Reviewing an antibody Fv against a Big-1 domain, round by round

The most distinctive residue at this site is an arginine in a β-strand of the target, whose positive charge meets a glutamate from the antibody's heavy chain. The target is a Big-1 domain-containing protein from Gammaproteobacteria, and the sequence used here may be one domain of it. Big-1 domains have an immunoglobulin-like fold and are often found in bacterial surface proteins. The binder is an antibody Fv, a VH paired with a VL.

Target sequence: MISTVCVYDGKGRPVKNKKVEISIPGVLSGGMAHGFTDSSGCANISHSARGVAKIYVGGSQVGRFTVPGRTTVTIC

Starting design: VH: EVKLEESGGGLVQPGGSMKLSCAASGFTFRKYAMDWVRQSPEKGLEWVAEIGTKLNNYAIHYAESVKGRFTVSRDDSKSSVYLQMNSLRAEDTGIYYCSGFDFDYWGQGTLVTVSA VL: QVVLTQSPGIMSASPGEKVTITCSASSSVNYIYWFQQKPGTSPKLWIYSTSNLYSGVPARFRGSGSGTSYSLTISRMEAEDAATYYCQQLYLYTTTFGGGTKLEIK

Predicted structure:
């Protein structure tokens, strides 16, 4: 399964080449997956679990979304 | 080892105010959202509030039952999260836990009793 | 905001009995999580994403449901299963718990 997280700054600009991780509660080794944002600010993350995932950008928690799916986050 | 220690509970009259604190250790506190959850015999576990990280501008969310009366805050330099409770009601009586890292870690709780 | 209503509030079961605990949502949700709590301890994640057993959870436990109706089932009650069970749902910015079901051993 593929989920997409797009990362923007406070001025709406895409944040490029940033590590994005997703973690699904209850799935220790298989629930943490990552990708890196591309030139449009989006990371495509391959994962095997379903549920509500927490989103980490640069190791800091910034949101949640239902996986598989697509969402955006804004960072400072 | 991860530790969460709540404090500041006690007896308070209806309409009163109280501030709870939670001191955290054993993990990089600033990287995780933190939650307050309360427990009573009548309602069981009830989520109260969440505060995010610096990276999401400390985004704050409240349960509908406490909006406008409670304020959550954090101090990353002290690895602490706080809950300011105003206009307290009898139904706010319960054990208040702080919780972190996707509800994997819970403190022992602090008792808040709202009674005339 | 979604309200989760658990039923029953309290129940008793003898060893070997089948137990069913229900969780009803006020509006449709995608996934339900279950926690087990024993006296003097923190809640523990028990079932995630509606039907998946957390690591170390006995195979006699089962989660099921969809939409607004969810359940936790124990095929054969054991004494160690006596606990309070809470359902939970997560949204983007909020979470809610059910009111709990206290399960006692006869």
């Amino acid at each position: 399964m593929i989920s997409t997280v797009c990362v923007y700054d406070g001025k709406g600009r895409p944040v490029k080449n940033k590590k994005v991780e997703i973690s699904i509660p209850g799935v220790l080794s298989g629930g943490m997956a990552h990708g890196f944002t591309d030139s449009s600010g989006c990371a495509n993350i391959s994962h095997s679990a379903r549920g509500v995932a927490k989103i980490y950008v640069g190791g800091s928690q910034v949101g949640r979304f239902t996986v598989p799916g697509r969402t955006t986050v804004t960072i400072c | 080892e991860v530790k969460l220690e709540e404090s500041g509970g006690g007896l308070v009259q209806p309409g009163g105010s109280m501030k709870l604190s939670c001191a955290a250790s054993g993990f990089t506190f600033r990287k995780y959202a933190m939650d307050w959850v309360r427990q009573s015999p009548e309602k069981g576990l009830e989520w109260v509030a969440e505060i995010g990280t610096k990276l999401n501008n400390y985004a704050i969310h409240y349960a509908e039952s406490v909006k406008g009366r409670f304020t959550v805050s954090r101090d990353d330099s002290k690895s602490s999260v706080y809950l300011q409770m105003n206009s307290l009601r009898a139904e706010d009586t319960g054990i208040y836990y702080c919780s972190g890292f996707d509800f994997d870690y819970w403190g022992q709780g602090t008792l808040v009793t709202v009674s005339a | 905001q979604v309200v989760l209503t658990q039923s029953p509030g309290i129940m008793s079961a003898s060893p070997g009995e089948k137990v069913t605990i229900t969780c009803s949502a006020s509006s449709s949700v995608n996934y339900i999580y279950w926690f087990q709590q024993k006296p003097g301890t923190s809640p523990k994640l028990w079932i995630y994403s509606t039907s998946n057993l957390y690591s170390g959870v006995p195979a006699r436990f089962r989660g099921s449901g969809s939409g607004t109706s969810y359940s936790l089932t124990i095929s054969r009650m054991e004494a160690e299963d006596a606990a309070t069970y809470y359902c939970q749902q997560l949204y983007l910015y909020t979470t809610t718990f059910g009111g709990g079901t206290k399960l006692e051993i006869k």

Numbering runs sequentially along each chain, not by an antibody scheme. All structures, contacts and rankings below are computed; none has been measured in a laboratory.

The arginine is target Arg64, and its partner is VH Glu50 in CDR-H2. Around it, VH lies along the strand residues from Ser60 to Val62, where VH Lys31 and VH Ala33 form hydrogen bonds with target Gln61. VL covers the other side: VL Tyr31 lies against target Arg50, Gly51 and Thr66, VL Tyr33 meets Pro25 and Val52, and VL Tyr48 rests on Gly26. Each round makes one edit to the parent, meaning the best design so far.

1. The first edit is VL Tyr31→His, in CDR-L1. It ranks far worse than the parent, so the starting design stays. In the parent, the tyrosine lies against target Arg50, Gly51 and Thr66. With histidine, the model settles on no reliable binding pose, so there are no new contacts to compare. A likely reason is that histidine's smaller, more polar ring is a poor substitute for tyrosine's broad aromatic surface.

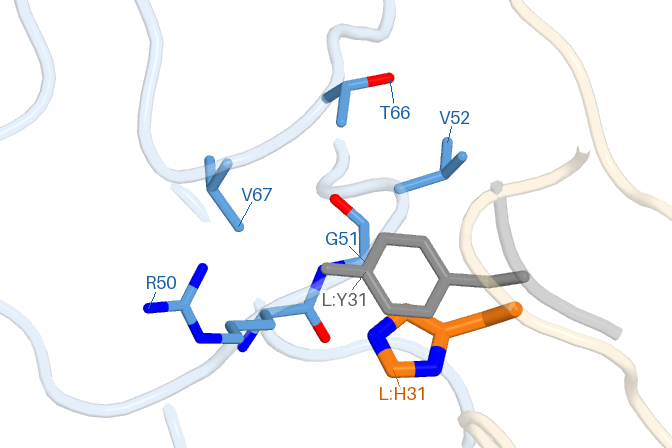
Close-up of VL Tyr31→His, with the old side chain in gray, the new one in orange and target Arg50, Gly51, Val52, Thr66 and Val67 in blue. The close-ups each come from a single predicted structure, whose polar contacts are dashed; the description keeps to bonds found in a majority of the models.

2. Next door in CDR-L1, the edit is VL Asn30→Asp. It is predicted to be harmless, ranking level with the parent, and is not carried forward. Asparagine makes only slight contact with target Thr66, and aspartate does the same. The two side chains are nearly equal in size, and the added negative charge has little to act on at a neutral threonine, which may be why nothing changes.

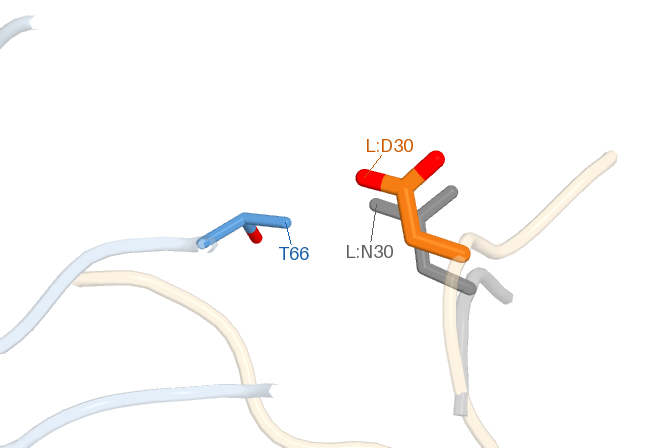
Close-up of VL Asn30→Asp beside target Thr66.

3. In CDR-H2, the edit is VH Thr53→Tyr. It is expected to hurt badly, and the parent is kept. The threonine side chain hydrogen-bonds to the backbone of target Gln61 and also lies against that residue. For the tyrosine version, the model again finds no pose it can trust. Tyrosine is much larger than threonine, so lack of room is a plausible cause, though without a dependable pose it remains a guess.

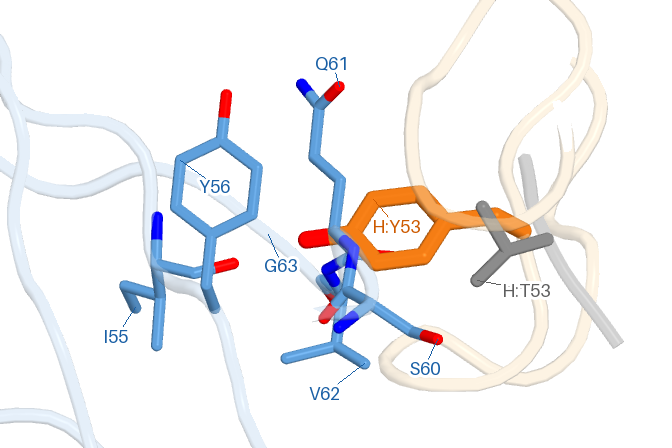
Close-up of VH Thr53→Tyr, with the variant laid onto the earlier design's pose, near target Ile55, Tyr56, Ser60, Gln61, Val62 and Gly63.

4. The edit here is VH Leu55→Ala, also in CDR-H2. It ranks better than the parent and becomes the new parent. Leucine covers target Val57, Ser60, Val62 and Ile75; alanine gives up that packing but keeps the backbone-to-backbone hydrogen bond with Cys76. Elsewhere, VH Asp102 gains a hydrogen bond to Gln61, VL Tyr33 now packs on Val52, and the backbone of VL Tyr91 bonds to Arg64. The smaller side chain may let the rest of the interface settle more favorably.

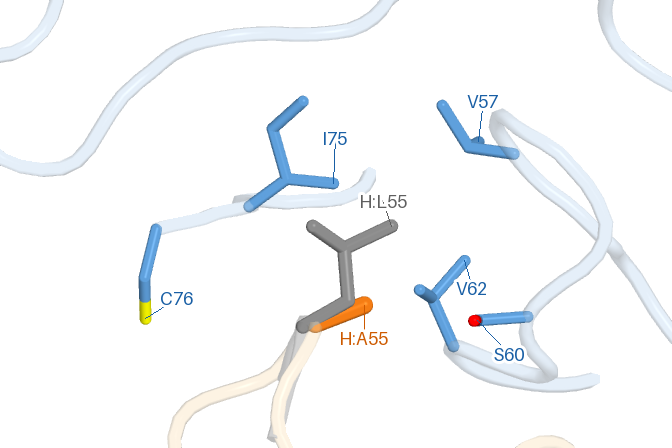
Close-up of VH Leu55→Ala near target Val57, Ser60, Val62, Ile75 and Cys76.

5. Moving to CDR-H3, the edit is VH Asp104→His. The prediction is strongly harmful, and the parent stands. Aspartate forms a salt bridge with target Lys54, whereas histidine only grazes Pro25. The hydrogen bonds of VH Asp102 to Gln61 and of VL Tyr91 to Arg64 disappear as well, along with the packing of VL Tyr33 on Val52. Losing a negative charge opposite a lysine probably accounts for part of the drop.

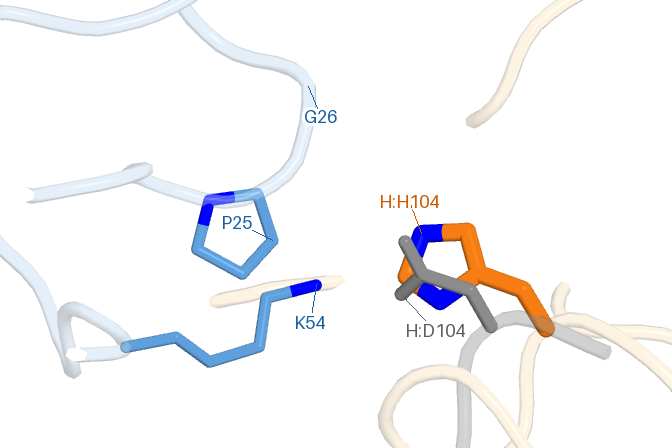
Close-up of VH Asp104→His near target Pro25, Gly26 and Lys54.

6. In CDR-L3, the edit is VL Thr94→Ser. This one ranks worse than the parent and is dropped. Both side chains make only marginal contact with target Arg64, so the listed contacts do not explain the result. Serine lacks threonine's methyl group, and that small loss of surface is the only plain chemical difference to point to.

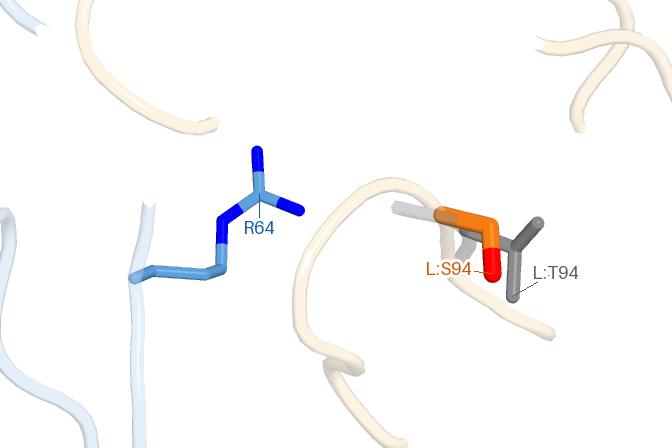
Close-up of VL Thr94→Ser beside target Arg64.

7. The edit is VL Tyr91→Asp, again in CDR-L3. It is predicted to be helpful, and the parent now carries it together with VH Ala55. The contact at this position is the same before and after: a hydrogen bond from the residue's own backbone to target Arg64, which does not depend on the side chain. The contacts therefore leave the gain unexplained. A negative charge in the general neighborhood of an arginine may be favorable, but that is only a tentative reading.

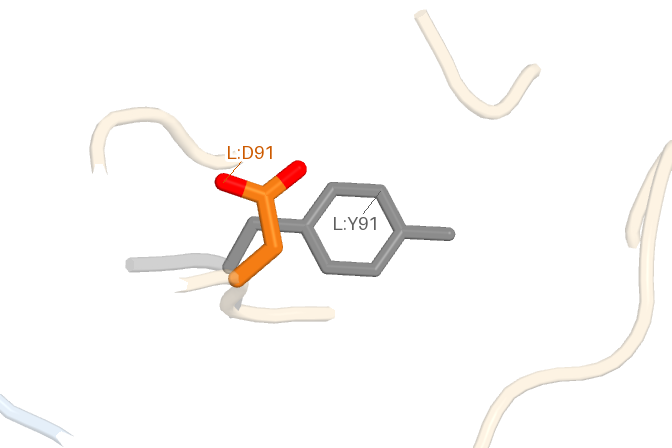
Close-up of VL Tyr91→Asp, where no target residue is close enough to be drawn.

8. Still in CDR-L3, the edit is VL Tyr93→Gln. It is expected to hurt, and the parent is unchanged. Tyrosine and glutamine alike make only light contact with target Arg64. The one recorded loss is on the other chain, where VH Ala33 no longer packs on Gln61. Giving up an aromatic ring beside an arginine could matter, but these contacts offer thin support for any explanation.

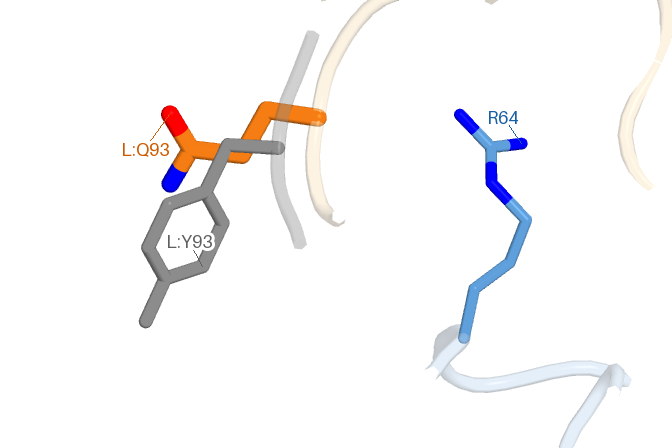
Close-up of VL Tyr93→Gln beside target Arg64.

9. At a framework position next to CDR-L2, the edit is VL Tyr48→Arg. It ranks far worse, and the tyrosine stays. That tyrosine rests on target Pro25, Gly26 and Val27, while arginine keeps only Pro25. Nearby, VL Ser49 loses its hydrogen bond to the backbone of Arg50 and VL Tyr54 comes away from Gly26; VH Ala33 also stops packing on Gln61. A flexible, charged side chain is likely a poor replacement for a flat aromatic one on this largely nonpolar loop.

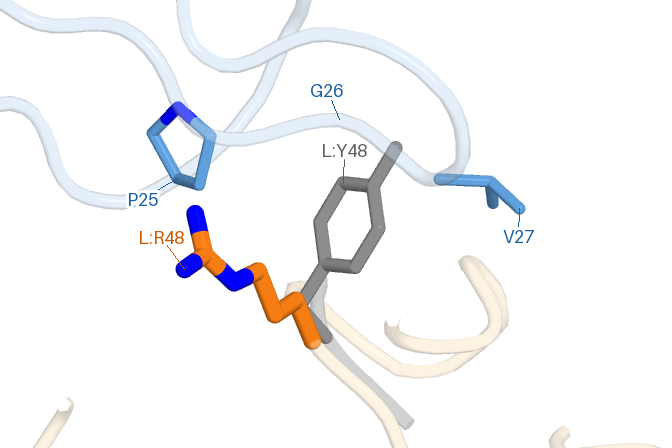
Close-up of VL Tyr48→Arg near target Pro25, Gly26 and Val27.

10. Back in CDR-H2, the edit is VH Asn56→Gly. It is predicted to be severely harmful, so the parent keeps its asparagine. The asparagine side chain packs on target Val62 and hydrogen-bonds to that residue's backbone. Glycine has no side chain to do either and only skims Gln61 and Val62. VH Ala33 loses its packing on Gln61 too, and the backbone of VL Thr94 loses a hydrogen bond to Arg64.

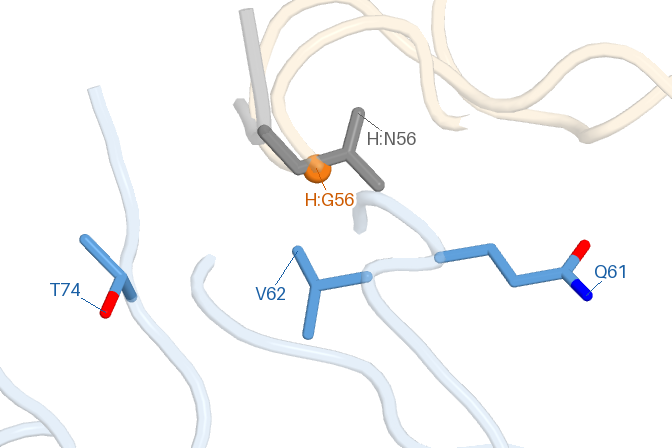
Close-up of VH Asn56→Gly near target Gln61, Val62 and Thr74.

11. The edit is VL Thr95→Ile, at the far end of CDR-L3. It ranks about level with the parent and is not adopted. Each side chain makes only passing contact with target Arg64. The neighboring VL Thr94 loses its backbone hydrogen bond to Arg64, yet the predicted ranking hardly moves. The simplest inference is that side-chain polarity counts for little at a position so lightly engaged.

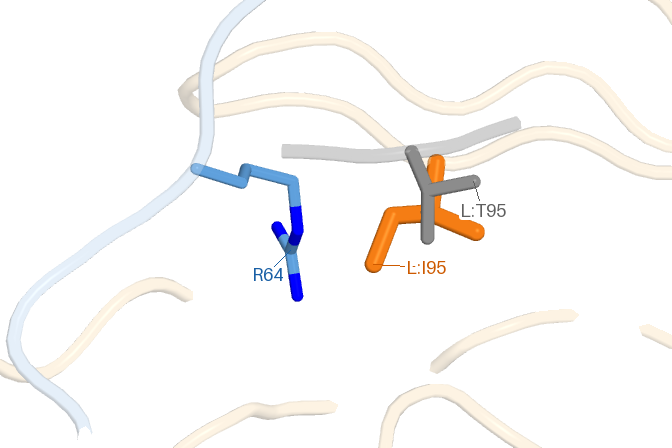
Close-up of VL Thr95→Ile beside target Arg64.

12. At another CDR-L3 position, the edit is VL Leu90→Lys. The prediction is neutral, with no real difference from the parent, which is retained. Leucine packs on target Val52 and Arg64, and lysine packs on the same residues. Lysine's long hydrocarbon stretch can plausibly stand in for leucine's nonpolar surface, offsetting any cost of placing a positive charge near Arg64.

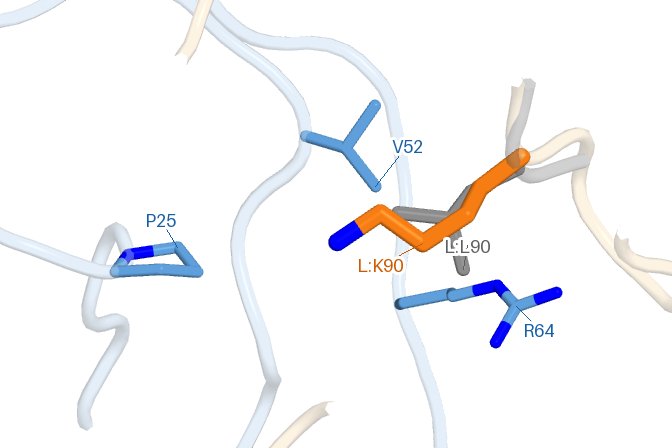
Close-up of VL Leu90→Lys near target Pro25, Val52 and Arg64.

13. The edit is VL Tyr33→Trp, in CDR-L1. It is expected to hurt a great deal, and the parent goes on without it. The tyrosine side chain packs on target Val52 and hydrogen-bonds to its backbone. Tryptophan packs on Pro25 and Val52, but that hydrogen bond is gone. Hydrogen bonds from VL Ser49 to Arg50 and from VL Thr94 to Arg64 are lost as well, as is VH Ala33's packing on Gln61. Tryptophan has no hydroxyl group, so more aromatic surface may not make up for the missing polar contact.

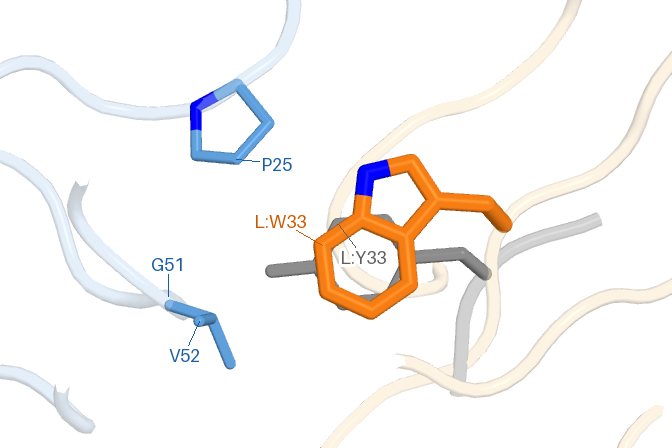
Close-up of VL Tyr33→Trp near target Pro25, Gly51 and Val52.

14. In CDR-H1, the edit is VH Ala33→Phe. It ranks better and joins VH Ala55 and VL Asp91 in the parent. The residue's backbone keeps its hydrogen bond to target Gln61, while the side chain's packing extends from Gln61 alone to Gln61, Val62 and Gly63. Other contacts shift: the backbone of VL Leu92 gains a hydrogen bond to Arg64, VL Thr94 loses its own, and VH Asn56 loses its bond to the backbone of Val62. The larger nonpolar surface along the strand is the likeliest source of the gain.

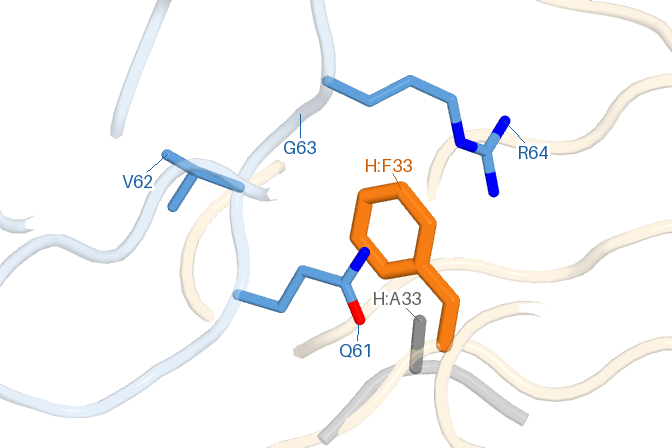
Close-up of VH Ala33→Phe near target Gln61, Val62, Gly63 and Arg64.

15. This round returns to CDR-H3 with the edit VH Asp104→Arg. It is predicted to be harmful, and aspartate remains. In the current parent, that aspartate touches target Pro25 and Lys54 only lightly, and arginine holds no lasting contact with the target at all. Placing a positive charge near a lysine should be unfavorable, which is consistent with the result.

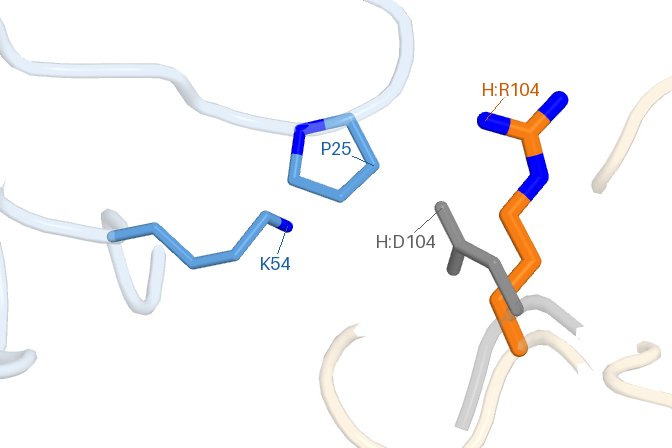
Close-up of VH Asp104→Arg near target Pro25 and Lys54.

16. The edit is VH Asn56→Tyr, in CDR-H2. It ranks far worse than the parent and goes no further. Asparagine packs on target Val62 and so does tyrosine, while VL Leu92 even gains packing on Arg64. The contacts, then, do not account for so large a drop. Tyrosine's extra bulk may carry a cost that a contact list does not show.

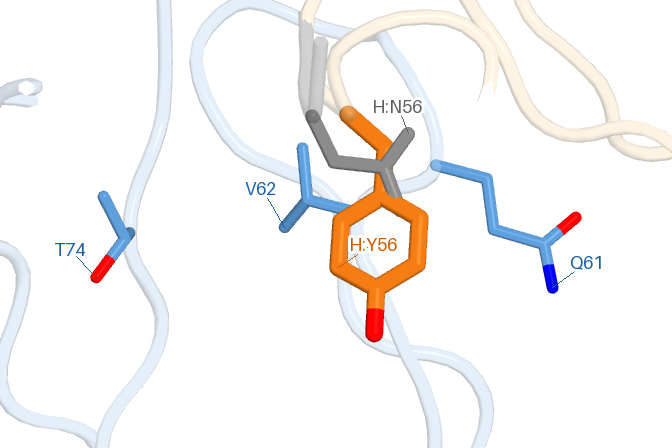
Close-up of VH Asn56→Tyr near target Gln61, Val62 and Thr74.

17. The edit is VH Phe33→Glu, in CDR-H1. It is expected to hurt severely, so phenylalanine is kept. Phenylalanine packs on target Gln61, Val62 and Gly63, and its backbone bonds to Gln61; glutamate holds none of this. VH Lys31 also comes off Ser60 and VL Leu90 off Arg64, while VL Asn30 gains a hydrogen bond to Thr66. A charged side chain probably cannot replace the nonpolar surface lost here.

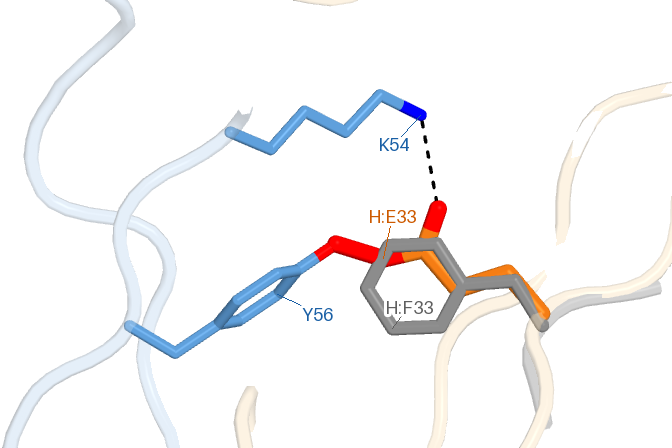
Close-up of VH Phe33→Glu, with the old binder laid onto the new pose, near target Lys54 and Tyr56.

18. The edit is VL Ser49→Ile, in CDR-L2. It ranks worse, and the parent is left as it was. The serine side chain hydrogen-bonds to the backbone of target Arg50; isoleucine cannot, and packs on Ile24 instead. VH Asp102 and VL Tyr33 newly pack on Pro25, and VH Asp104 bonds to the backbone of Gly26, but VH Asp102 loses its hydrogen bond to Gln61, and VL Asn30 and VL Tyr31 come away from Thr66. The lost polar contact is a reasonable partial explanation.

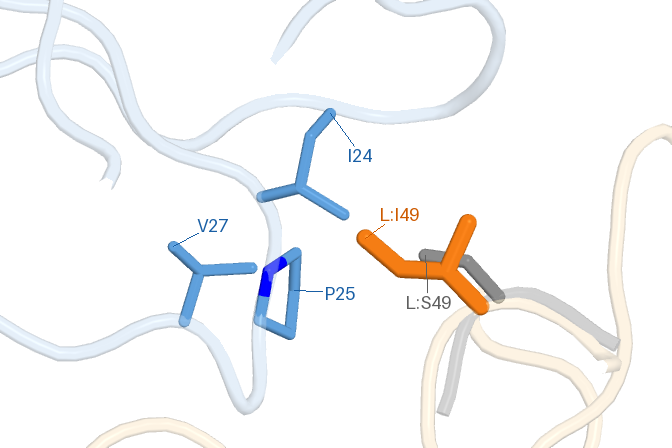
Close-up of VL Ser49→Ile, with the old binder laid onto the new pose, near target Ile24, Pro25 and Val27.

The best design overall carries VH Ala33→Phe, VH Leu55→Ala and VL Tyr91→Asp, and it is predicted to rank far better than the starting design.

Final design: VH: EVKLEESGGGLVQPGGSMKLSCAASGFTFRKYFMDWVRQSPEKGLEWVAEIGTKANNYAIHYAESVKGRFTVSRDDSKSSVYLQMNSLRAEDTGIYYCSGFDFDYWGQGTLVTVSA VL: QVVLTQSPGIMSASPGEKVTITCSASSSVNYIYWFQQKPGTSPKLWIYSTSNLYSGVPARFRGSGSGTSYSLTISRMEAEDAATYYCQQLDLYTTTFGGGTKLEIK

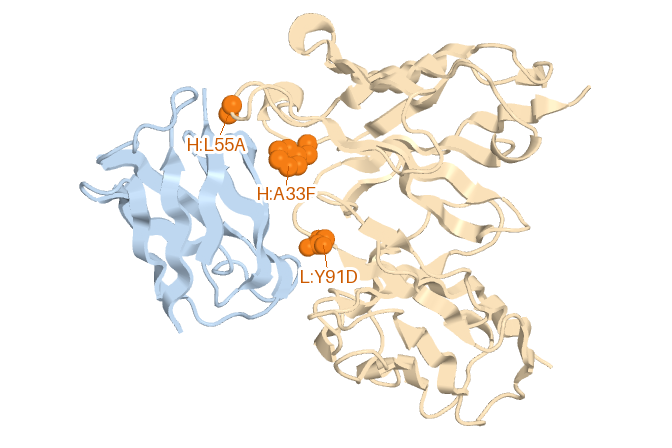
The whole final complex, with the target in pale blue, the binder in pale orange and the side chains that differ from the start shown as orange spheres.

What this target wants from a binder, as far as the predictions go, is a VH that follows the strand around Gln61 and a VL that sets tyrosines against the neighboring surface. At VH 33, they favor a large nonpolar side chain: phenylalanine ranks above alanine, and glutamate falls far behind. VH 55 favors small over large, with alanine beating leucine even though it touches less. VH 56 is best left as asparagine, since both glycine and tyrosine rank far worse, and VH 53 favors threonine over the much bulkier tyrosine.

Charge matters near the target's basic residues. At VH 104, aspartate outranks both histidine and arginine, in keeping with its place near Lys54. VH Glu50 and VH Asp102 form salt bridges with Arg64 in the final model, and keeping them seems prudent, though neither was varied. Aspartate at VL 91 is favored over tyrosine for reasons the contacts leave open.

On VL, the predictions favor tyrosine at 31, 33 and 48: histidine, tryptophan and arginine, respectively, each carry a large predicted cost. VL 49 favors a small polar residue that can reach the backbone of Arg50. VL 93 and 94 favor their original tyrosine and threonine, with the cause unclear. VL 30, 90 and 95 tolerated the single changes tried, so they look like the freer places to vary. Above all, avoid bulk at VH 53 and 56, loss of the acid at VH 104, and the replacement of the VL tyrosines at 31, 33 and 48.